Changing a minibinder against a ChsH2 OB-fold protein

The binder covered a surface of strands and loops, with hydrophobic side chains, exposed backbone and several basic residues, on a ChsH2 C-terminal OB-fold domain-containing protein from Thermoprotei. All structures and binding outcomes here were computed, not measured.

Target sequence: MVKMFKYYVCEKCGKGYYPKKVRCRCGSTSFKEVIDENAEGKIYTYTIIYVPPKGFTPPIAVAIAEYNGMRFLGKYNGDPGKIKIGEKVRLDTSEDGSILISPIES

Starting binder, 68 residues: SFEEATEVAQDYIEEIEEKGDDEEAEKIAEEAIEEFGGKAEPEPPPDTKNKKAAIIAIIIGIIISYFS

Predicted structure:
Amino acid sequence: MVKMFKYYVCEKCGKGYYPKKVRCRCGSTSFKEVIDENAEGKIYTYTIIYVPPKGFTPPIAVAIAEYNGMRFLGKYNGDPGKIKIGEKVRLDTSEDGSILISPIES
Amino acid sequence: SFEEATEVAQDYIEEIEEKGDDEEAEKIAEEAIEEFGGKAEPEPPPDTKNKKAAIIAIIIGIIISYFS
Repeated sequence: MVKMFKYYVCEKCGKGYYPKKVRCRCGSTSFKEVIDENAEGKIYTYTIIYVPPKGFTPPIAVAIAEYNGMRFLGKYNGDPGKIKIGEKVRLDTSEDGSILISPIES
Repeated sequence: SFEEATEVAQDYIEEIEEKGDDEEAEKIAEEAIEEFGGKAEPEPPPDTKNKKAAIIAIIIGIIISYFS
């Protein structure tokens, strides 16, 4: 059961990353871990992958969600045929370390 | 792997976000197509009106397909 979104924020410039980077694009190596148990965002853009990596049932949707002015790439956990730009979603960090993007009002 | 693909895709996305305009985003997309293209040509979301967002969607599709 995935119930939280964990990501990393550069303490110098405030840019968010997942997974953690050694060095921010601003040059800083100082990051803080942020956890949000109810991370809500919106679909910024997406694509449909008809020949996905092994372990996925095709097709899958891969999306970028906008969350608190940051953009995160993850797998869409809803119906790939229903994904829309601007759709309200939650973000969660999966057990395998990837980001899951789930529709809120499915 | 999916994880490798998303990490690579994220780097391109970050560069596009830093460069700021649609023309530079197209140049970066051409670089990704040259390096990772050749499998399938992904389509941008039908509901997008943002050229940069459409470019990013294409890059994601190319890179994910390449590592698949």

The binder met this surface through its first and third helices and its loops. Each step changed the parent sequence, meaning the best binder so far.

Step 1 put phenylalanine in place of Pro42 and glutamine in place of Ala53, and predicted affinity rose. The loop's new ring lay against target Thr47 and Ile49, while the glutamine, in the third helix, hydrogen-bonded to target Tyr44's backbone. The loop also gained backbone hydrogen bonds with target Ile48 and Tyr50. Both changes were kept.

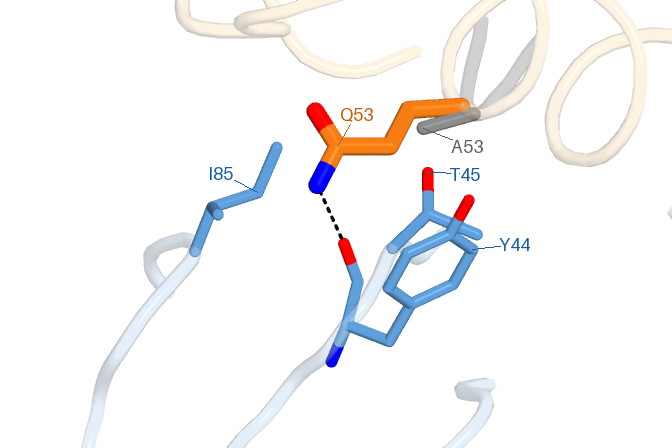
Glutamine (orange) in place of Ala53 (gray), with target Tyr44, Thr45 and Ile85 in blue. In every panel, a dashed line is a polar contact in that particular model; the discussion ignores those that don't recur across predictions.

With methionine in place of Thr6, phenylalanine in place of Glu18 and Gly61, and isoleucine in place of Gln53, step 2 likely ranked below the parent sequence. Despite added packing, Glu18's salt bridge to target Arg25 disappeared, as did hydrogen bonds to target Tyr44 and Tyr50.

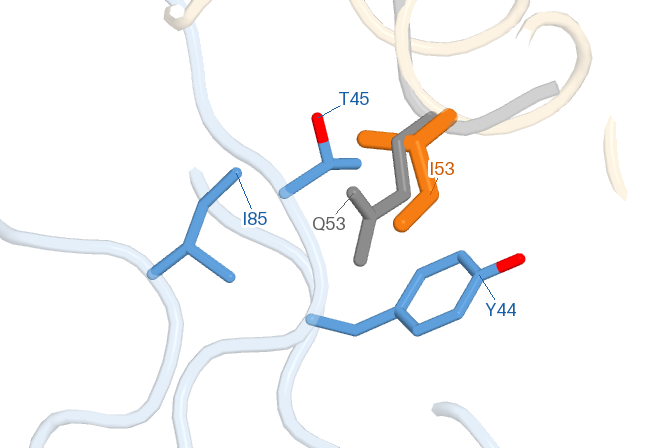
Isoleucine in place of Gln53, with target Tyr44, Thr45 and Ile85.

Step 3's binder, bearing serine in place of Gln10, glutamate in place of Asp47 and methionine in place of Ile56, was predicted to bind more tightly. The longer glutamate reached a hydrogen bond with target Tyr46, and methionine traded target Thr45 for Tyr44 and Ile64, plausibly better hydrophobic partners. All were kept.

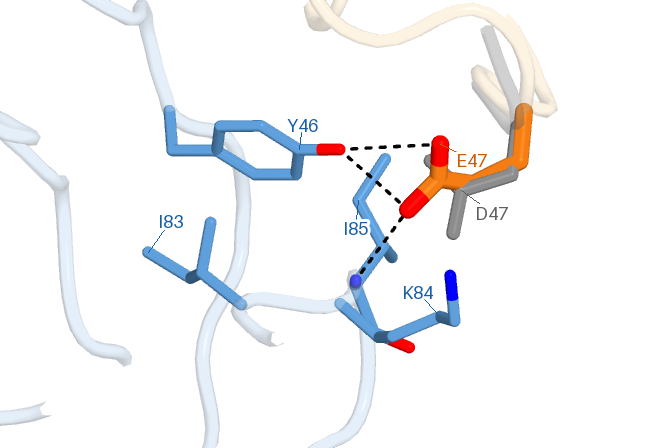
Glutamate in place of Asp47, with target Tyr46 and Ile85.

Step 4 tried methionine in place of Thr48 and tryptophan in place of Ile60, which greatly worsened predicted binding. The isoleucine had nestled among target Thr47, Val62, Ile64 and Leu73. Tryptophan gained hydrogen bonds but left target Thr47 and Ile64, and binder Phe2 lost packing, suggesting the ring was too bulky.

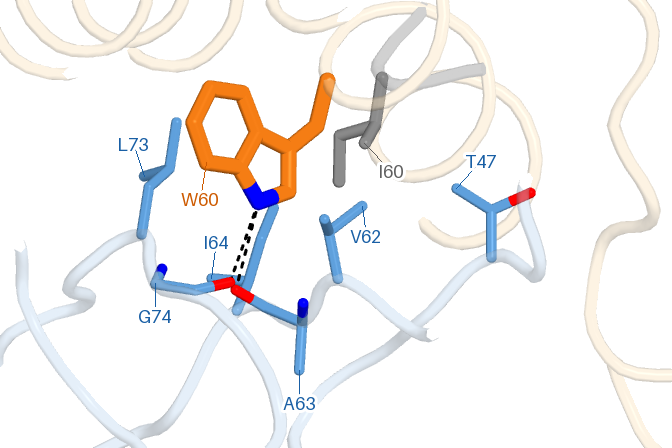
Tryptophan in place of binder Ile60, with target Thr47, Val62, Ile64 and Leu73.

Due to leucine in place of Glu3, phenylalanine in place of Glu7, asparagine in place of Glu41 and lysine in place of Pro46, step 5's modelled interaction was reinforced. Leucine removed a likely repulsion from target Asp96 and touched target Gly97 and Ser98. Phenylalanine found target Pro19, and asparagine preserved existing contacts. All were carried forward.

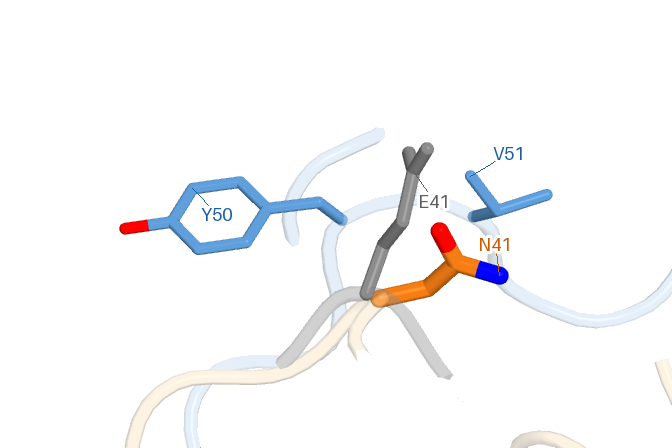
Asparagine in place of Glu41, with target Tyr50 and Val51.

Step 6 put asparagine in place of Phe2, arginine in place of Glu17, phenylalanine in place of Glu18 and valine in place of Phe42, and predicted affinity fell sharply. Phe2's packing against target Pro53, Phe56, Val62 and Lys75 largely vanished. Salt bridges to target Arg71 and Arg25 broke, and the arginine brought like charge near target Lys15.

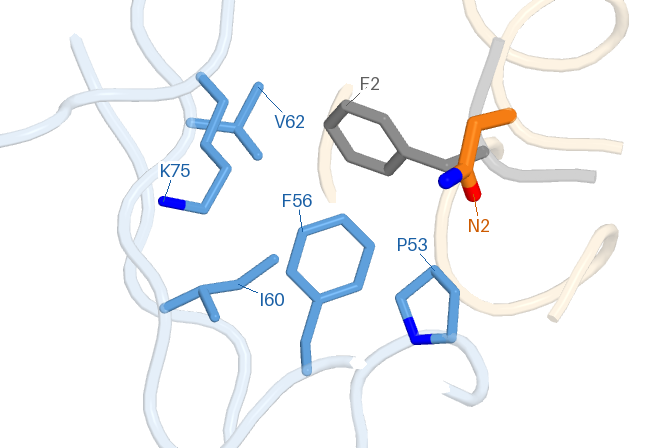
Asparagine in place of Phe2, with target Pro53, Phe56, Val62 and Lys75.

With leucine in place of Thr6 and lysine in place of Glu34, step 7 was predicted to outrank the parent sequence, and replaced it. Leucine met target Leu73 as threonine had, perhaps a better hydrophobic match, and binder Phe2 gained target Ile60. Position 34 stayed off the interface.

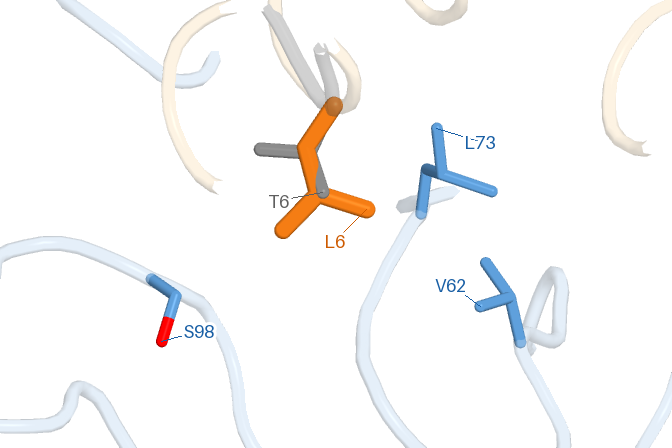
Leucine in place of Thr6, with target Val62 and Leu73.

Step 8's binder, bearing aspartate in place of Phe2, methionine in place of Phe7, serine in place of Glu15 and alanine in place of Glu47, was predicted to bind less tightly. The first helix lost its aromatic packing, and alanine could not reproduce the hydrogen bonds to target Tyr46 and Ile85.

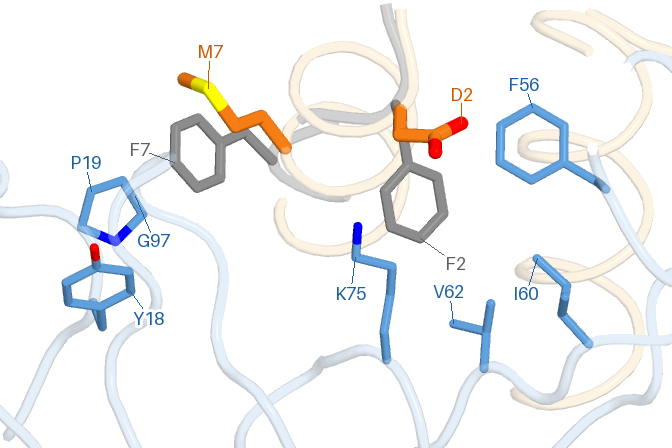
Aspartate in place of Phe2 and methionine in place of Phe7, with target Tyr18, Pro19, Phe56 and Val62.

Step 9 tried aspartate in place of Glu15 and glutamine in place of Ser65, which worsened predicted binding. Aspartate gained a salt bridge to target Arg25 and position 65 had no lasting contact either way, leaving the decline unexplained.

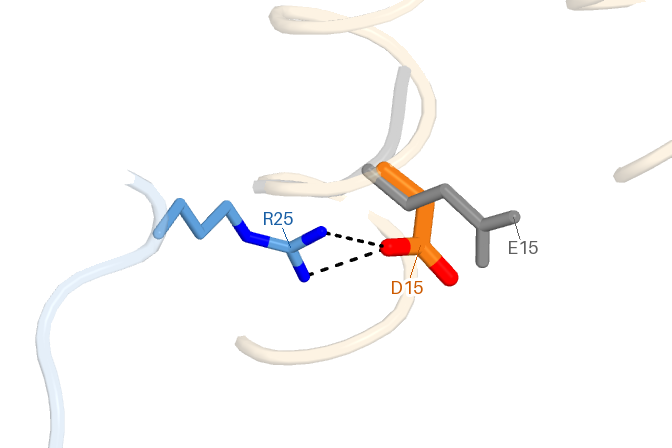
Aspartate in place of Glu15, with target Arg25.

Due to phenylalanine in place of Thr48, tryptophan in place of Ala57, glutamine in place of Ile58 and histidine in place of Gly61, step 10's modelled interaction was severely undermined. Tryptophan and histidine hydrogen-bonded to target Thr47, but binder Phe42 lost its packing and binder Asn41 its backbone bond. Bulk on the third helix may have displaced the loop.

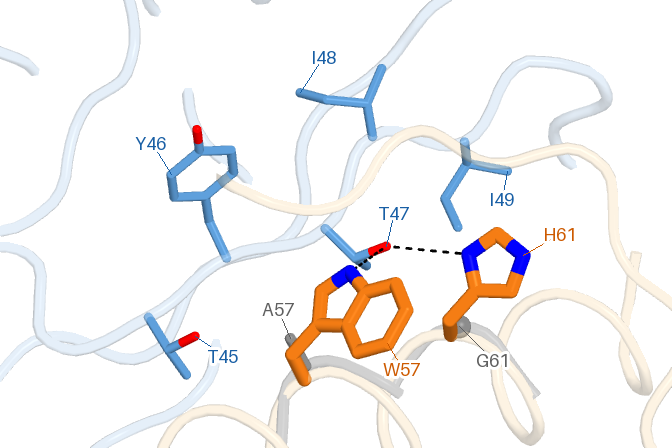
Tryptophan in place of Ala57 and histidine in place of Gly61, with target Thr47 and Ile49.

Step 11 put methionine in place of Ala9 and tyrosine in place of Glu43, and predicted affinity dropped steeply. Tyrosine kept the backbone pairing but lost glutamate's hydrogen bond to target Tyr50. Methionine reached target Leu73, while first-helix contacts with target Tyr17, Tyr18 and Ile60 disappeared.

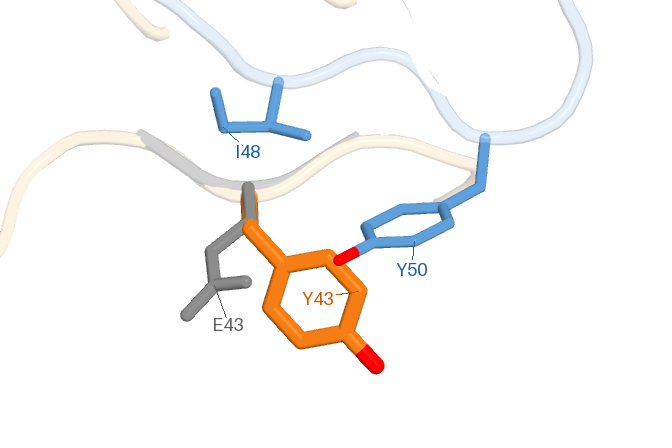
Tyrosine in place of Glu43, with target Ile48 and Tyr50.

With leucine in place of Glu43 and valine in place of Met56, step 12 likely ranked below the parent sequence. The hydrogen bond to target Tyr50 went again, and the shorter valine touched target Thr45 instead of Tyr44 and Ile64.

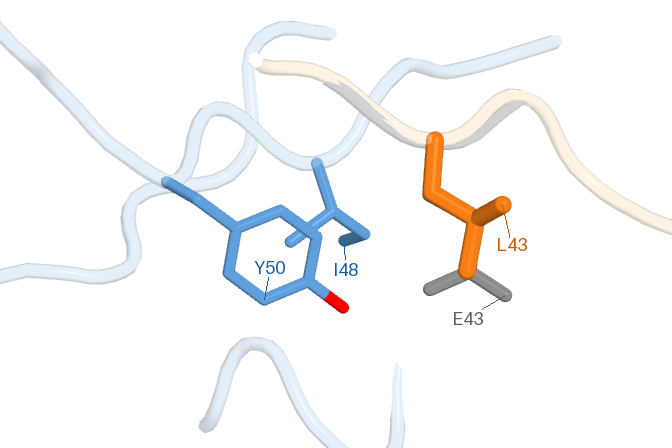
Leucine in place of Glu43, with target Ile48 and Tyr50.

Step 13's binder, bearing aspartate in place of Glu15, alanine in place of Lys19 and lysine in place of Glu35, was predicted to bind about as tightly as the parent sequence. New salt bridges to target Arg25 and Lys15 perhaps offset lost packing against target Tyr46 and Ile85. Nothing was kept.

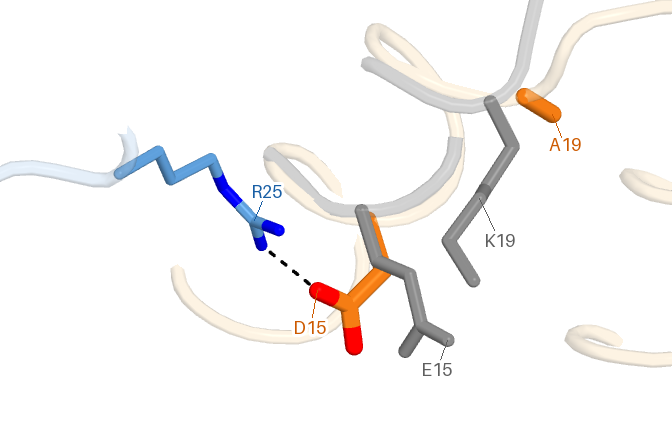
Aspartate in place of Glu15 and alanine in place of Lys19, with target Arg25.

Step 14 tried arginine in place of Lys52, leucine in place of Ala54 and valine in place of Ile64, which left predicted binding about level. Valine still reached target Ile49, and the other positions hardly met the target. The parent sequence stayed.

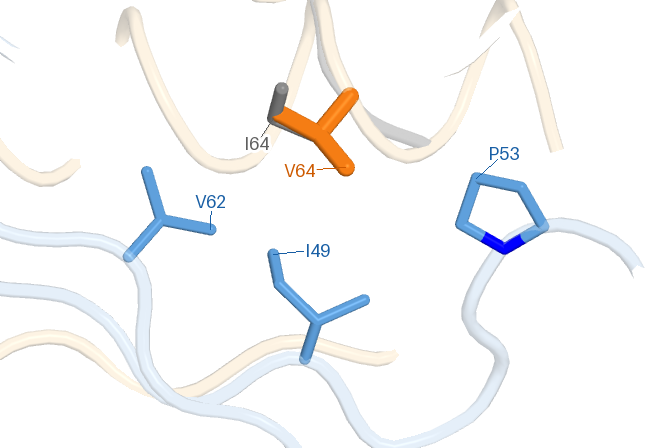
Valine in place of binder Ile64, with target Ile49, Pro53 and Val62.

Under serine in place of Phe7, threonine in place of Ser10, valine in place of Ala32 and alanine in place of Thr48, step 15's modelled interaction was essentially undisturbed. Phe7's packing against target Tyr18 and Pro19 vanished, so it was perhaps dispensable, or compensated by binder Ile13 reaching target Leu73. These changes were dropped.

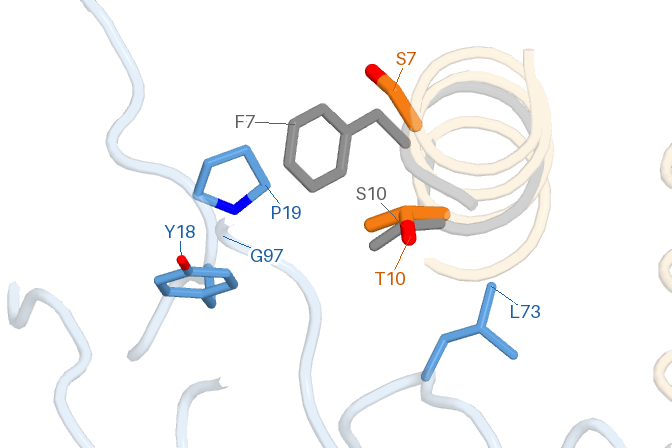
Serine in place of Phe7 and threonine in place of Ser10, with target Tyr18, Pro19 and Leu73.

Step 16 put serine in place of Phe7, lysine in place of Glu15 and glutamate in place of Asn41, and predicted affinity fell. Position 41 kept its contacts, and losing the ring had just been tolerated. Lysine near target Arg25 may have been unfavorable, but the contacts did not settle the cause.

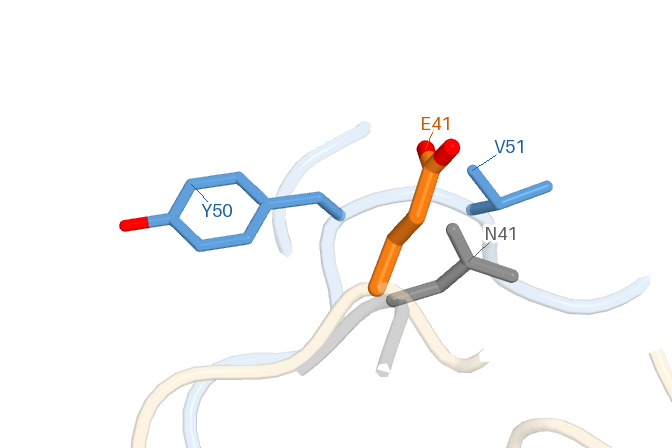
Glutamate in place of Asn41, with target Tyr50 and Val51.

With arginine in place of Glu15 and Lys52, and tryptophan in place of Phe42, step 17 likely ranked alongside the parent sequence, which stayed. Tryptophan covered target Thr47 and Ile49 as phenylalanine had, and neither arginine made a firm contact.

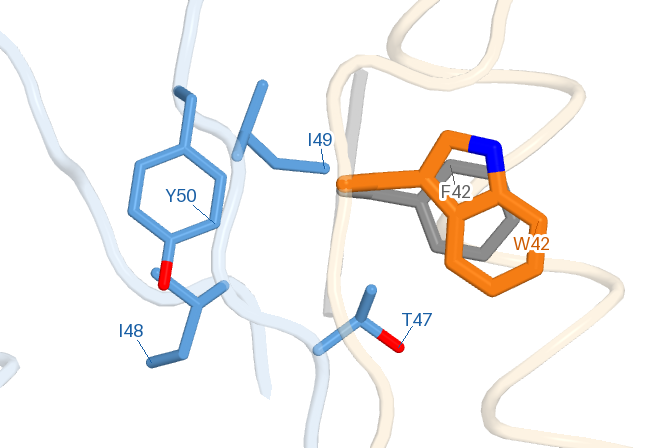
Tryptophan in place of Phe42, with target Thr47 and Ile49.

Step 18's binder, bearing aspartate in place of Glu15 and Gly20, valine in place of Ile16 and tryptophan in place of Phe42, was predicted to bind more tightly and became the parent sequence. Binder Asp15 paired with target Arg25 and tryptophan retained the ring contacts, though binder Glu47 lost its hydrogen bonds. Asp15 and Trp42 had each appeared without a gain, and the other changes lay off the interface, so none earned individual credit.

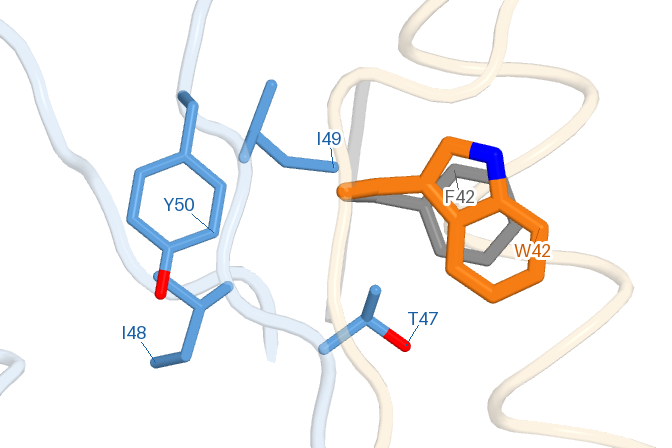
Tryptophan in place of Phe42, with target Thr47 through Tyr50.

Step 19 tried valine in place of Ile13, aspartate in place of Glu14, glutamine in place of Glu43 and phenylalanine in place of Gln53, which greatly worsened predicted binding. The shortened first-helix side chains no longer reached target Leu73, Tyr17 or Arg25, and phenylalanine lost the hydrogen bond to target Tyr44. Position 43 kept its contacts.

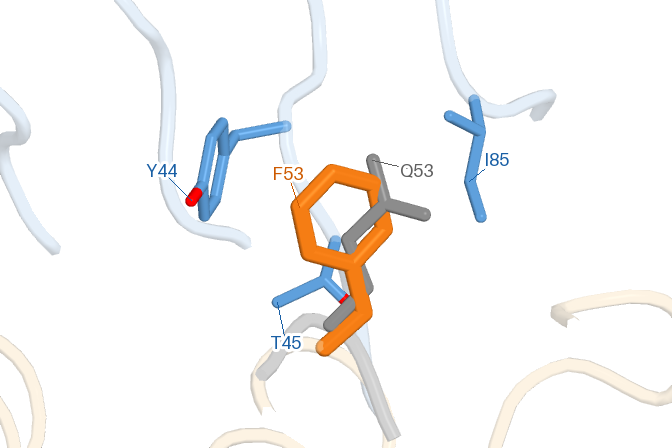
Phenylalanine in place of Gln53, with target Tyr44, Thr45 and Ile85.

The best design came from step 18 and was predicted to rank far above the start: SFLEALFVASDYIEDVEEKDDDEEAEKIAEEAIKEFGGKANWEPPKETKNKKQAIMAIIIGIIISYFS

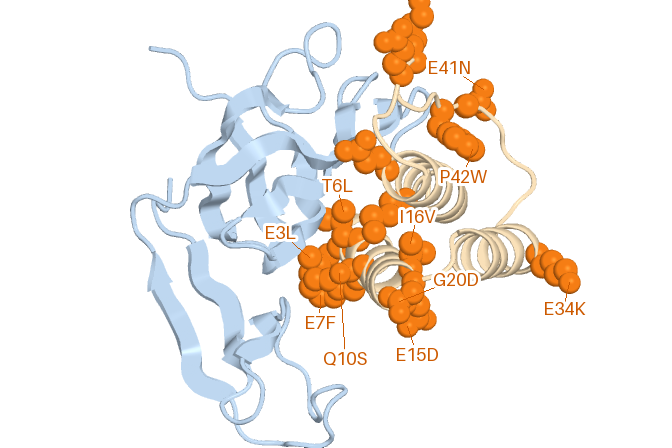
The final complex, with the target pale blue, the binder pale orange and side chains differing from the start as orange spheres.

Because changes came in groups, preferences at single positions remained inferences. The predictions favored an aromatic ring at binder position 2 against target Phe56 and Val62, leucines at binder positions 3 and 6, and first-helix acids facing target Lys21, Arg25 and Arg71. In the binder's loop, they favored backbone pairing with target Ile48 and Tyr50, an aromatic at position 42 and a hydrogen-bonding glutamate at 43. On its third helix, they favored Gln53 for reaching the target's backbone, with Met56 and Ile60 for hydrophobic packing. They disfavored designs that made binder position 2 polar, stripped the first helix of salt bridges, or placed large rings at positions 57, 60 or 61.